Our target is an S24 family peptidase from Enterobacterales, or possibly one domain of it: MLNVALSAGSGSCELEESSEYALAFRRYYLHKMGVPEKAAKLVKVRGQSMEPTLHDGDVVGVNTLDTTIRDGKTYAICQSDLLRVKTLIATPSSVIIRSINRDEYPDEVIDRETFKKNVTVIGRVFWSSHSW

And here is the starting design, a minibinder of 94 residues: GAEERERLLDELEAAYDLLVERAMRRPEVREALLRKYRENPRYRFWVDDELVDSELGARLIAFYVLYYELKEEHPGATIEEAIAELRRRARELE

Computed backbone of the complex, before any changes:
């Protein structure tokens, strides 16, 4: 499952050979991070809103057991049927959905009741790889 | 079969873990790995900011560098060949 995140190359033959290396990376990394394999999901980053930290086409590992908002951490969320990767900040009255690329993507401030109704926190991003 | 492949993957993980452990105990090797990570755009990946400047973060960086170097140097290696090479490298750091 996590093998796409480890590959900087391409091609079907390399994918078969790379999958064994990728499986080793998955086992080692998940073990060290304490993330059960069943809880780890891969999410592809789309767009430029998380630049310069995450680029379009990057793959992130998401711990689906880690859904409590910790201020300033990055999460995969489902909002209006759209999968998004964003920084979250919880205040007493609201949740701020923040893009790292703040110059072009301003904060979205959503009251807590609306957030609970319309947004699902899939899990915290604990890892990423750069797509080449 | 599937059970044998699973056992080999466990062995491969253990081989990486041993190599990382020994590399990180040697300051010059540790710094070389961390420098490769910092200086090479190929290794650009996001590490959880809680891990920055942590021992766990450093070990994961070392693992990533060693993993990528083995893949580049031995792109067609089988699991058994990768295990053997990792064990050889770990013995050199013993």
């Amino acid at each position: 499952m996590l093998n796409v995140a480890l590959s900087a190359g391409s091609g079907s033959c390399e994918l078969e050979e790379s999958s064994e290396y990728a499986l080793a990376f998955r086992r080692y990394y998940l073990h060290k991070m304490g993330v059960p394999e069943k809880a780890a999901k891969l999410v592809k980053v789309r767009g430029q809103s998380m630049e310069p930290t995450l680029h379009d086409g990057d793959v992130v590992g998401v711990n689906t057991l880690d859904t409590t908002i910790r201020d300033g951490k990055t999460y995969a969320i489902c909002q209006s049927d759209l999968l998004r990767v964003k920084t979250l900040i919880a205040t007493p009255s609201s949740v701020i959905i923040r893009s790292i690329n703040r110059d072009e993507y301003p904060d979205e401030v959503i009251d807590r009741e609306t957030f609970k109704k319309n947004v699902t926190v899939i899990g915290r991003v604990f890892w990423s790889s750069h797509s080449w | 079969g599937a059970e044998e492949r699973e056992r080999l993957l466990d062995e491969l993980e253990a081989a990486y873990d041993l190599l990382v452990e020994r590399a990180m105990r040697r300051p010059e090797v540790r710094e070389a790995l961390l420098r490769k990570y910092r200086e090479n755009p190929r290794y650009r990946f996001w590490v959880d900011d809680e891990l920055v400047d942590s021992e766990l973060g450093a070990r994961l960086i070392a693992f990533y560098v060693l993993y990528y170097e083995l893949k580049e140097e031995h792109p067609g290696a089988t699991i058994e060949e990768a295990i053997a090479e990792l064990r050889r490298r770990a013995r050199e750091l013993e």

The site has two parts. One is a largely helical stretch of the target from about A22 to M33, mixing greasy and basic side chains. The other is a strand from R124 to S129, with K73 nearby. The binder starts with helices 1 and 3 against the first part and a loop, around its W46, along the second. Every structure and binding effect I describe is computed; nothing has been measured.

Round one pairs L60M with F63Y, both in helix 3. If I had to sum up the prediction in a word, it'd be worse. The original leucine rests on the target's Y29 and K32, and the phenylalanine on its F25 and Y28. The variant has no reliable modelled pose, so we can't tell which mutation is responsible.

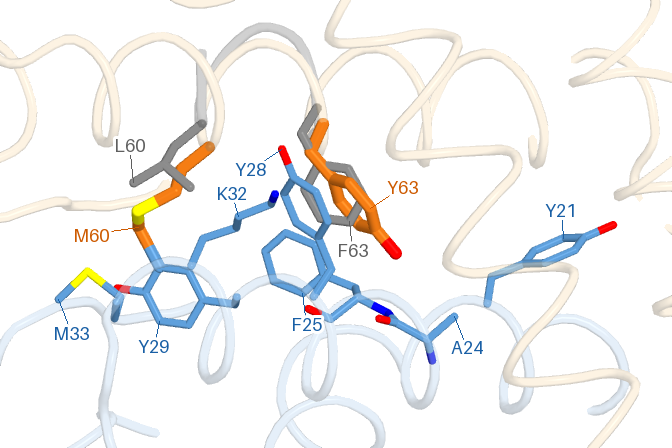
L60M and F63Y near the target's F25, Y28, Y29 and K32, with old side chains gray, new ones orange and target residues blue. Here and below, any dashes link polar atoms that lie close in one sampled model; some don't hold up in repeat predictions, and the text doesn't count them.

Round two tries S54D, also in helix 3. This variant is one to drop, predicted to bind far worse. The serine has no lasting contact with the target, and the aspartate variant can't be placed with confidence, so the contacts offer no explanation.

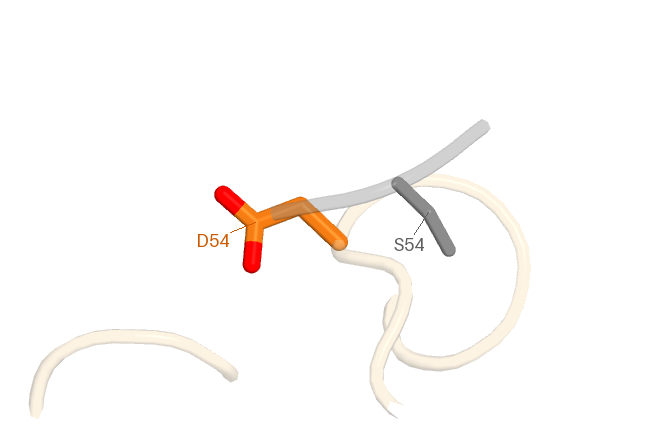
S54D laid onto the earlier design's pose, with no target residue close enough to draw.

Round three takes F63Y alone. Should we make it, recognition of the target is expected to deteriorate sharply. Again no dependable pose emerges. Perhaps, in this arrangement, the spot against the target's F25 and Y28 leaves an added hydroxyl without a partner.

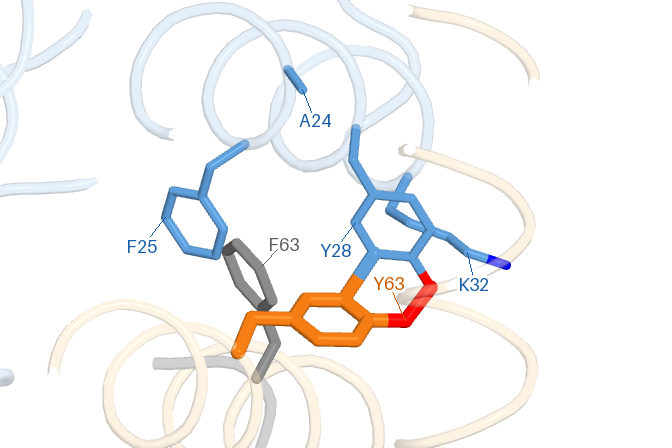
F63Y beside the target's A24, F25, Y28 and K32.

Round four combines R59H with F63Y. In a word, the forecast is worse. The binder's R59 has no steady contact to lose, F63 is again altered where it meets the target's aromatic rings, and the pose is uncertain. We learn little about the histidine itself.

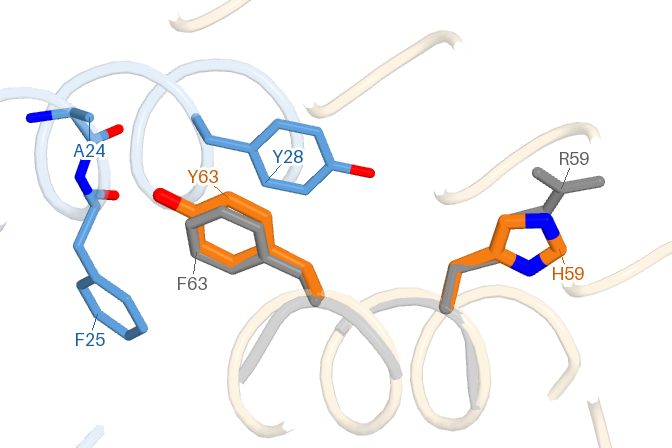
F63Y and R59H laid onto the earlier pose, near the target's A24, F25 and Y28.

Round five brings E50Q and G76A, both in loops. We drop this variant, as it is modelled to bind worse. The binder's E50 forms salt bridges with the target's R70 and K73, while G76 has no regular contact. Losing that negative charge is a plausible cause, but with two mutations and no trustworthy pose, it remains a guess.

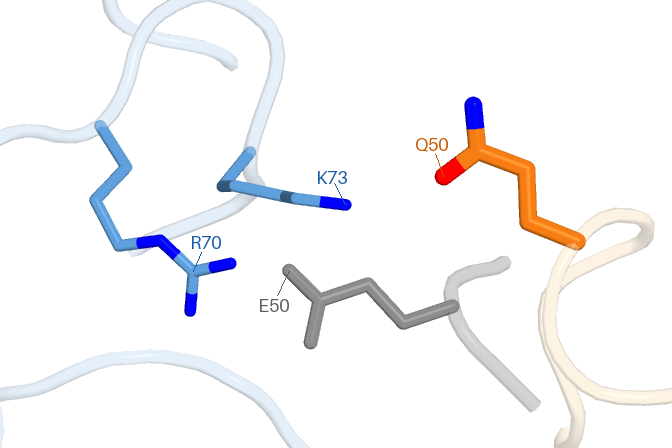
E50Q laid onto the earlier pose, beside the target's R70 and K73.

Round six is L51Y with R59H. Should both be made, recognition is predicted to improve, and this becomes the running best. In the binder's loop, L51 touches only the target's M33. Tyrosine keeps that contact, extends to V35, R124 and F126, and hydrogen-bonds to N63 and D66. A ring with a polar tip seems well suited to a greasy patch with polar neighbors. Meanwhile, the backbone of the binder's H59 gains a hydrogen bond to the target's Y29.

The whole pose shifts, too. The binder's D48 now pairs backbone to backbone with the target's F126, and helix 1 gives up some contacts, including the salt bridge from its R5 to the target's E20. The two mutations share the credit, and both go forward.

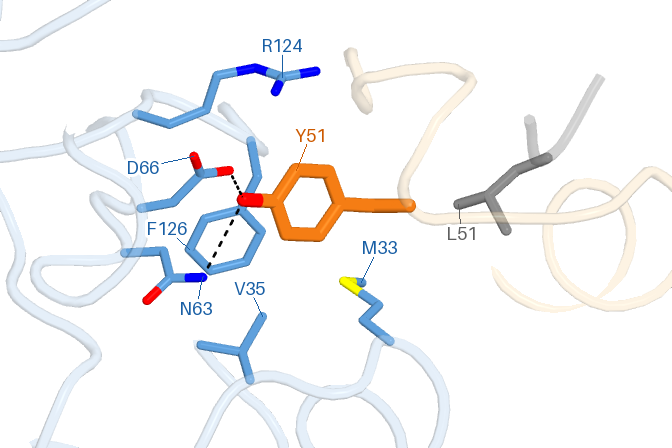
L51Y, with the old binder laid onto the new pose, among the target's M33, V35, N63, D66, R124 and F126.

Round seven tests W46Y in the same loop. My one-word summary of the prediction is worse. Tryptophan spreads across the target's T53, V125, F126 and W127, whereas tyrosine reaches only W127. The backbone hydrogen bond with the target's S128 survives, so the loss probably comes from the smaller ring covering less surface.

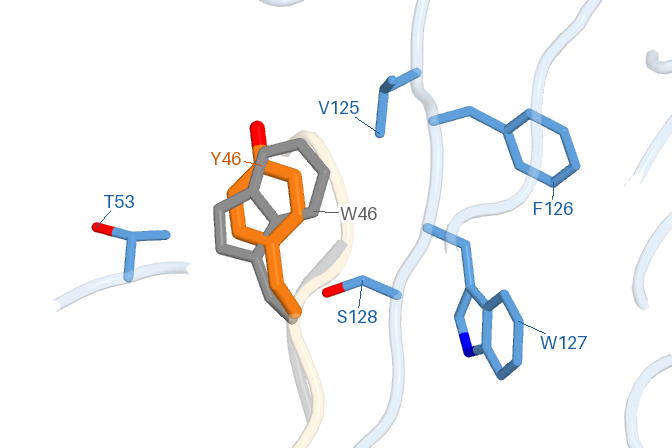
W46Y against the target's T53 and its strand from V125 to S128.

Round eight returns to L60M, now alone. This variant is a keeper, expected to bind better, and it becomes the running best. Both side chains lie against the target's Y29 and M33, so the contacts don't readily explain the gain. Flexible methionine may simply fit the shifted pose more comfortably. Nearby, the binder's Y64 trades the target's W127 for H130.

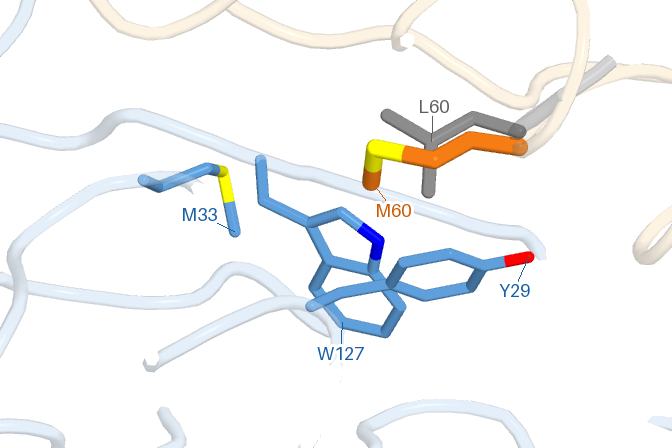
L60M beside the target's Y29, M33 and W127.

Round nine is Y51T. Should it be made, modelled recognition deteriorates badly. The tyrosine's nonpolar contacts and its hydrogen bonds to the target's N63 and D66 all vanish, and the binder shifts position. Threonine has a hydroxyl too, but it is presumably much too short to deliver it to those partners.

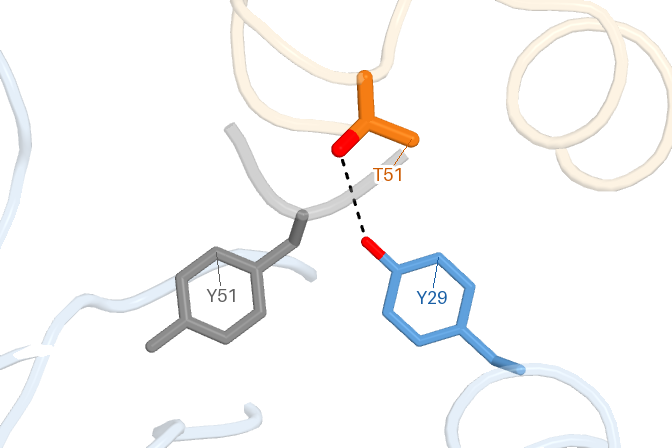
Y51T, with the old binder laid onto the new pose and the target's Y29 drawn.

Round ten pairs L9M, in helix 1, with F63Y. If I had to put the prediction in a word, it'd be better, and both mutations join the running best. Position 9 keeps the target's M1 and swaps Y21 for L23. At position 63, the ring stays against the target's R26 and Y29, and the tyrosine now hydrogen-bonds to the backbone of its L23. The binder's E13 also picks up the target's R26 and R27.

Remember that F63Y alone fared very poorly in the starting design. Since then the pose has moved, which may be what gives the hydroxyl a partner. We can't separate its contribution from that of L9M, but a mutation clearly has to be judged in its surroundings.

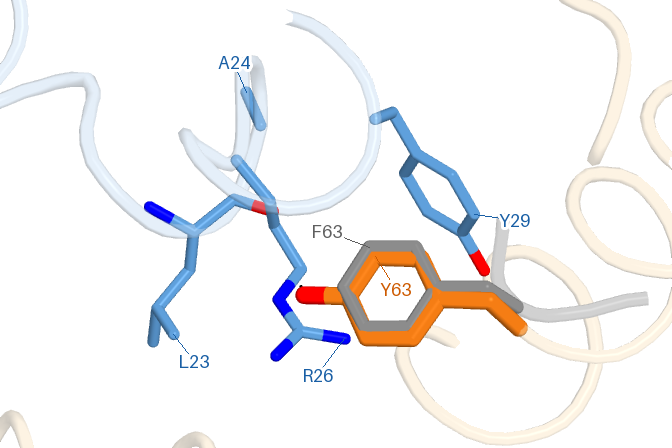
F63Y among the target's L23, A24, R26 and Y29.

Round eleven tries E13Y with Y67W. The variant is a drop, with far weaker predicted binding. The binder's E13 has a salt bridge to the target's R27 and a hydrogen bond from its own backbone to R26, while its Y67 touches the target's L23 and W132. No credible pose remains. Lost charge, added bulk or both could be responsible.

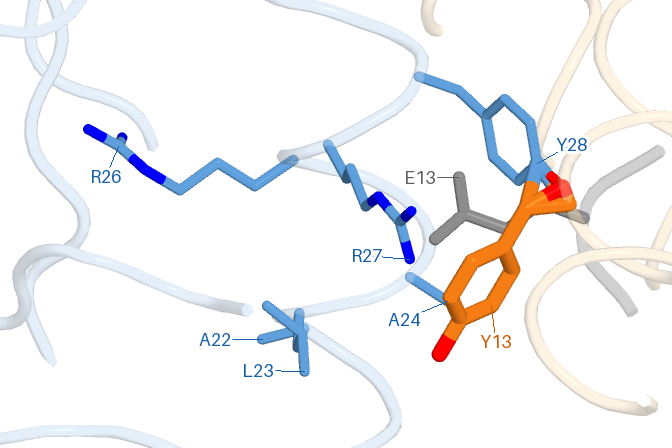
E13Y by the target's stretch from A22 to Y28, including R26 and R27.

Round twelve is D10T with R44N. Should we make these, recognition is expected to deteriorate. Threonine loses the salt bridge from the binder's D10 to the target's R27. Position 44 only grazes the target, near H130, with either side chain. That makes the lost acid the likelier cause, though it isn't tested alone.

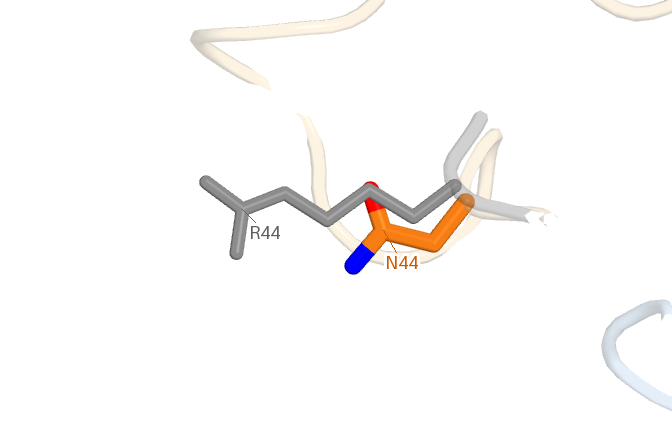
R44N, with no target residue near enough to be drawn.

Round thirteen is L12G. Summed up briefly, the prediction is much worse. The leucine leans on the target's L23, and without it the pose becomes uncertain. Glycine removes that hydrophobic contact and also tends to destabilize helices, so either effect could matter.

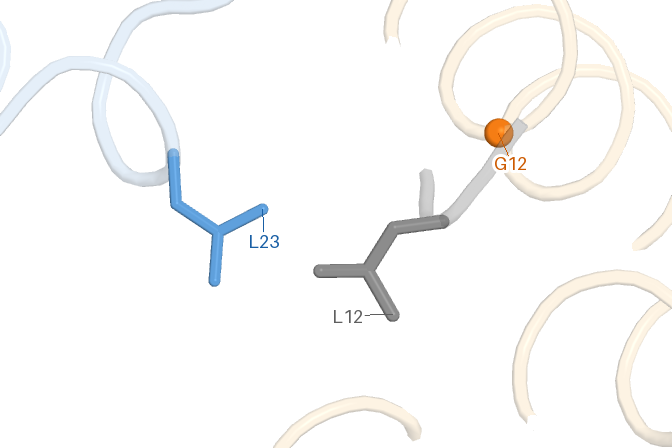
L12G next to the target's L23.

Round fourteen combines Y51F and Y64K. This is a variant to drop, computed to bind far worse. Position 51 loses the hydroxyl that reaches the target's N63 and D66. Position 64 loses a tyrosine that lies on the target's A24 and hydrogen-bonds to its backbone and to W127. With no convincing pose, we can't divide the blame.

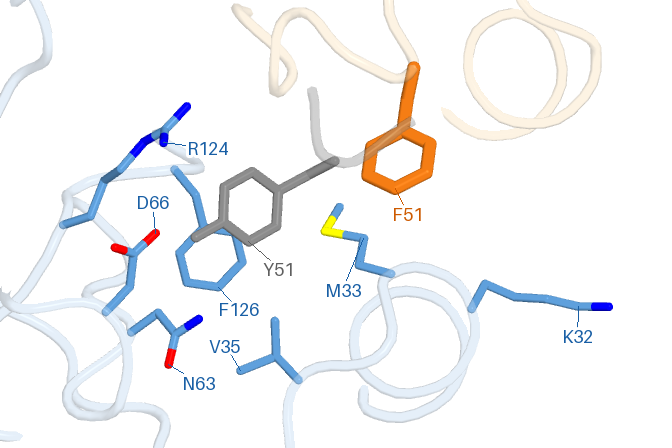
Y51F laid onto the earlier pose, near the target's M33, V35, N63, D66, R124 and F126.

Round fifteen tries Y64L. Should it be made, predicted recognition deteriorates steeply. Leucine holds none of the tyrosine's contacts with the target's A24 and W127, and the binder's H59 loosens its hold on the target's Y29. Being hydrophobic is apparently not enough here; the position seems to need tyrosine's reach and polar tip.

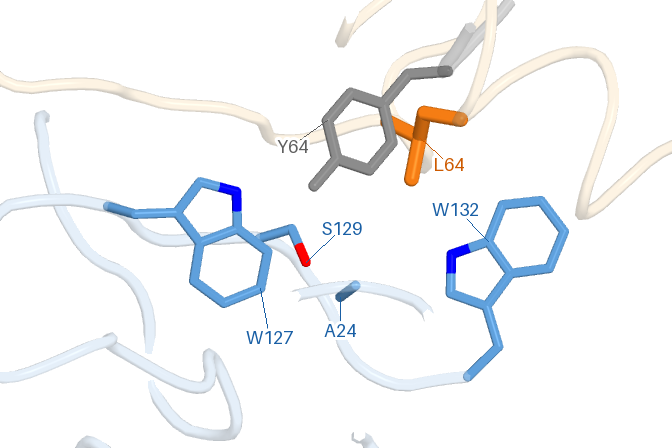
Y64L near the target's A24, W127, S129 and W132.

Round sixteen is H59S with Y63R. If I had to sum up the forecast, it'd be far worse. Serine keeps the same kinds of contact with the target's Y29 that histidine makes. Arginine also touches Y29, but loses the target's R26 and the hydrogen bond to the L23 backbone. I suspect position 63, where a positive charge replaces a ring beside a target arginine, though the mutations aren't separated.

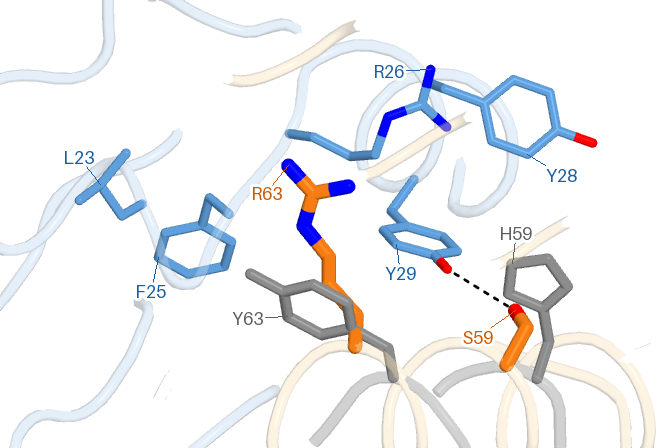
Y63R and H59S near the target's L23, R26 and Y29.

Round seventeen takes Y51F alone. We drop the variant, which is predicted to bind far worse. Removing just the hydroxyl costs the hydrogen bonds to the target's N63 and D66, and the ring also loses V35, R124 and F126, keeping only M33, much like the original leucine. The hydroxyl probably holds the ring in place.

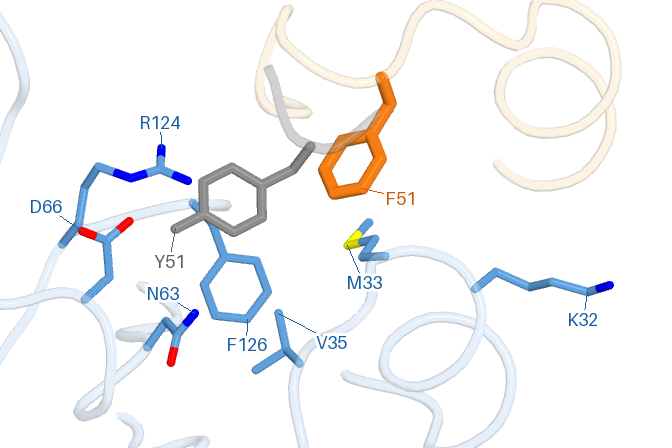
Y51F among the target's M33, V35, N63, D66, R124 and F126.

The best design overall is therefore the one from round ten, carrying L9M, L51Y, R59H, L60M and F63Y. It is predicted to bind far better than the start, with a confidently modelled interface: GAEERERLMDELEAAYDLLVERAMRRPEVREALLRKYRENPRYRFWVDDEYVDSELGAHMIAYYVLYYELKEEHPGATIEEAIAELRRRARELE

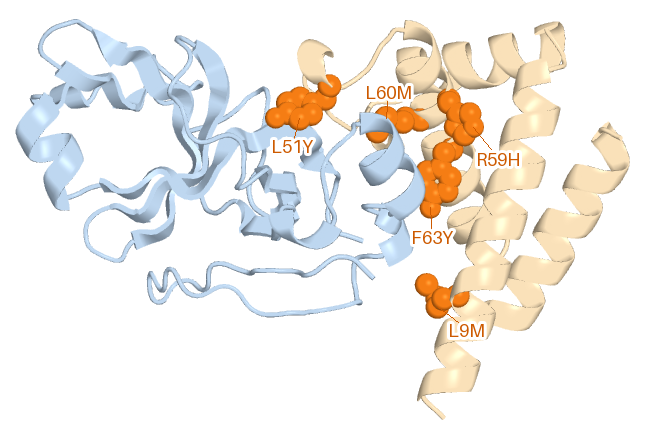
The final complex, with the target pale blue, the binder pale orange and side chains that differ from the start as orange spheres.

So what does this target want from a binder? The predictions favor large aromatic side chains in the loop along its strand: tryptophan at 46 to cover the target's V125 to W127, and tyrosine at 51 to span its M33 and F126 and reach N63 and D66. In helix 3 of the final pose, they favor methionine at 60, tyrosine at 64 and, less certainly, tyrosine at 63, with both tyrosines hydrogen-bonding to the target's backbone. Histidine at 59 meets the target's Y29, though its own value is never isolated.

In helix 1, the favored design puts hydrophobic residues at 9 and 12 against the target's L23. It also places acids at 10, 13 and 17 opposite the target's R26 and R27, and at 48 and 50 opposite its basic patch of R70, K73 and R124, although acids are only ever removed alongside another mutation.

The predictions argue against shrinking the binder's W46, stripping the hydroxyl from Y51, replacing the ring at 63 or 64, and putting glycine at 12. They also give no reason to add acid indiscriminately, since aspartate at 54 fares very poorly in the starting design.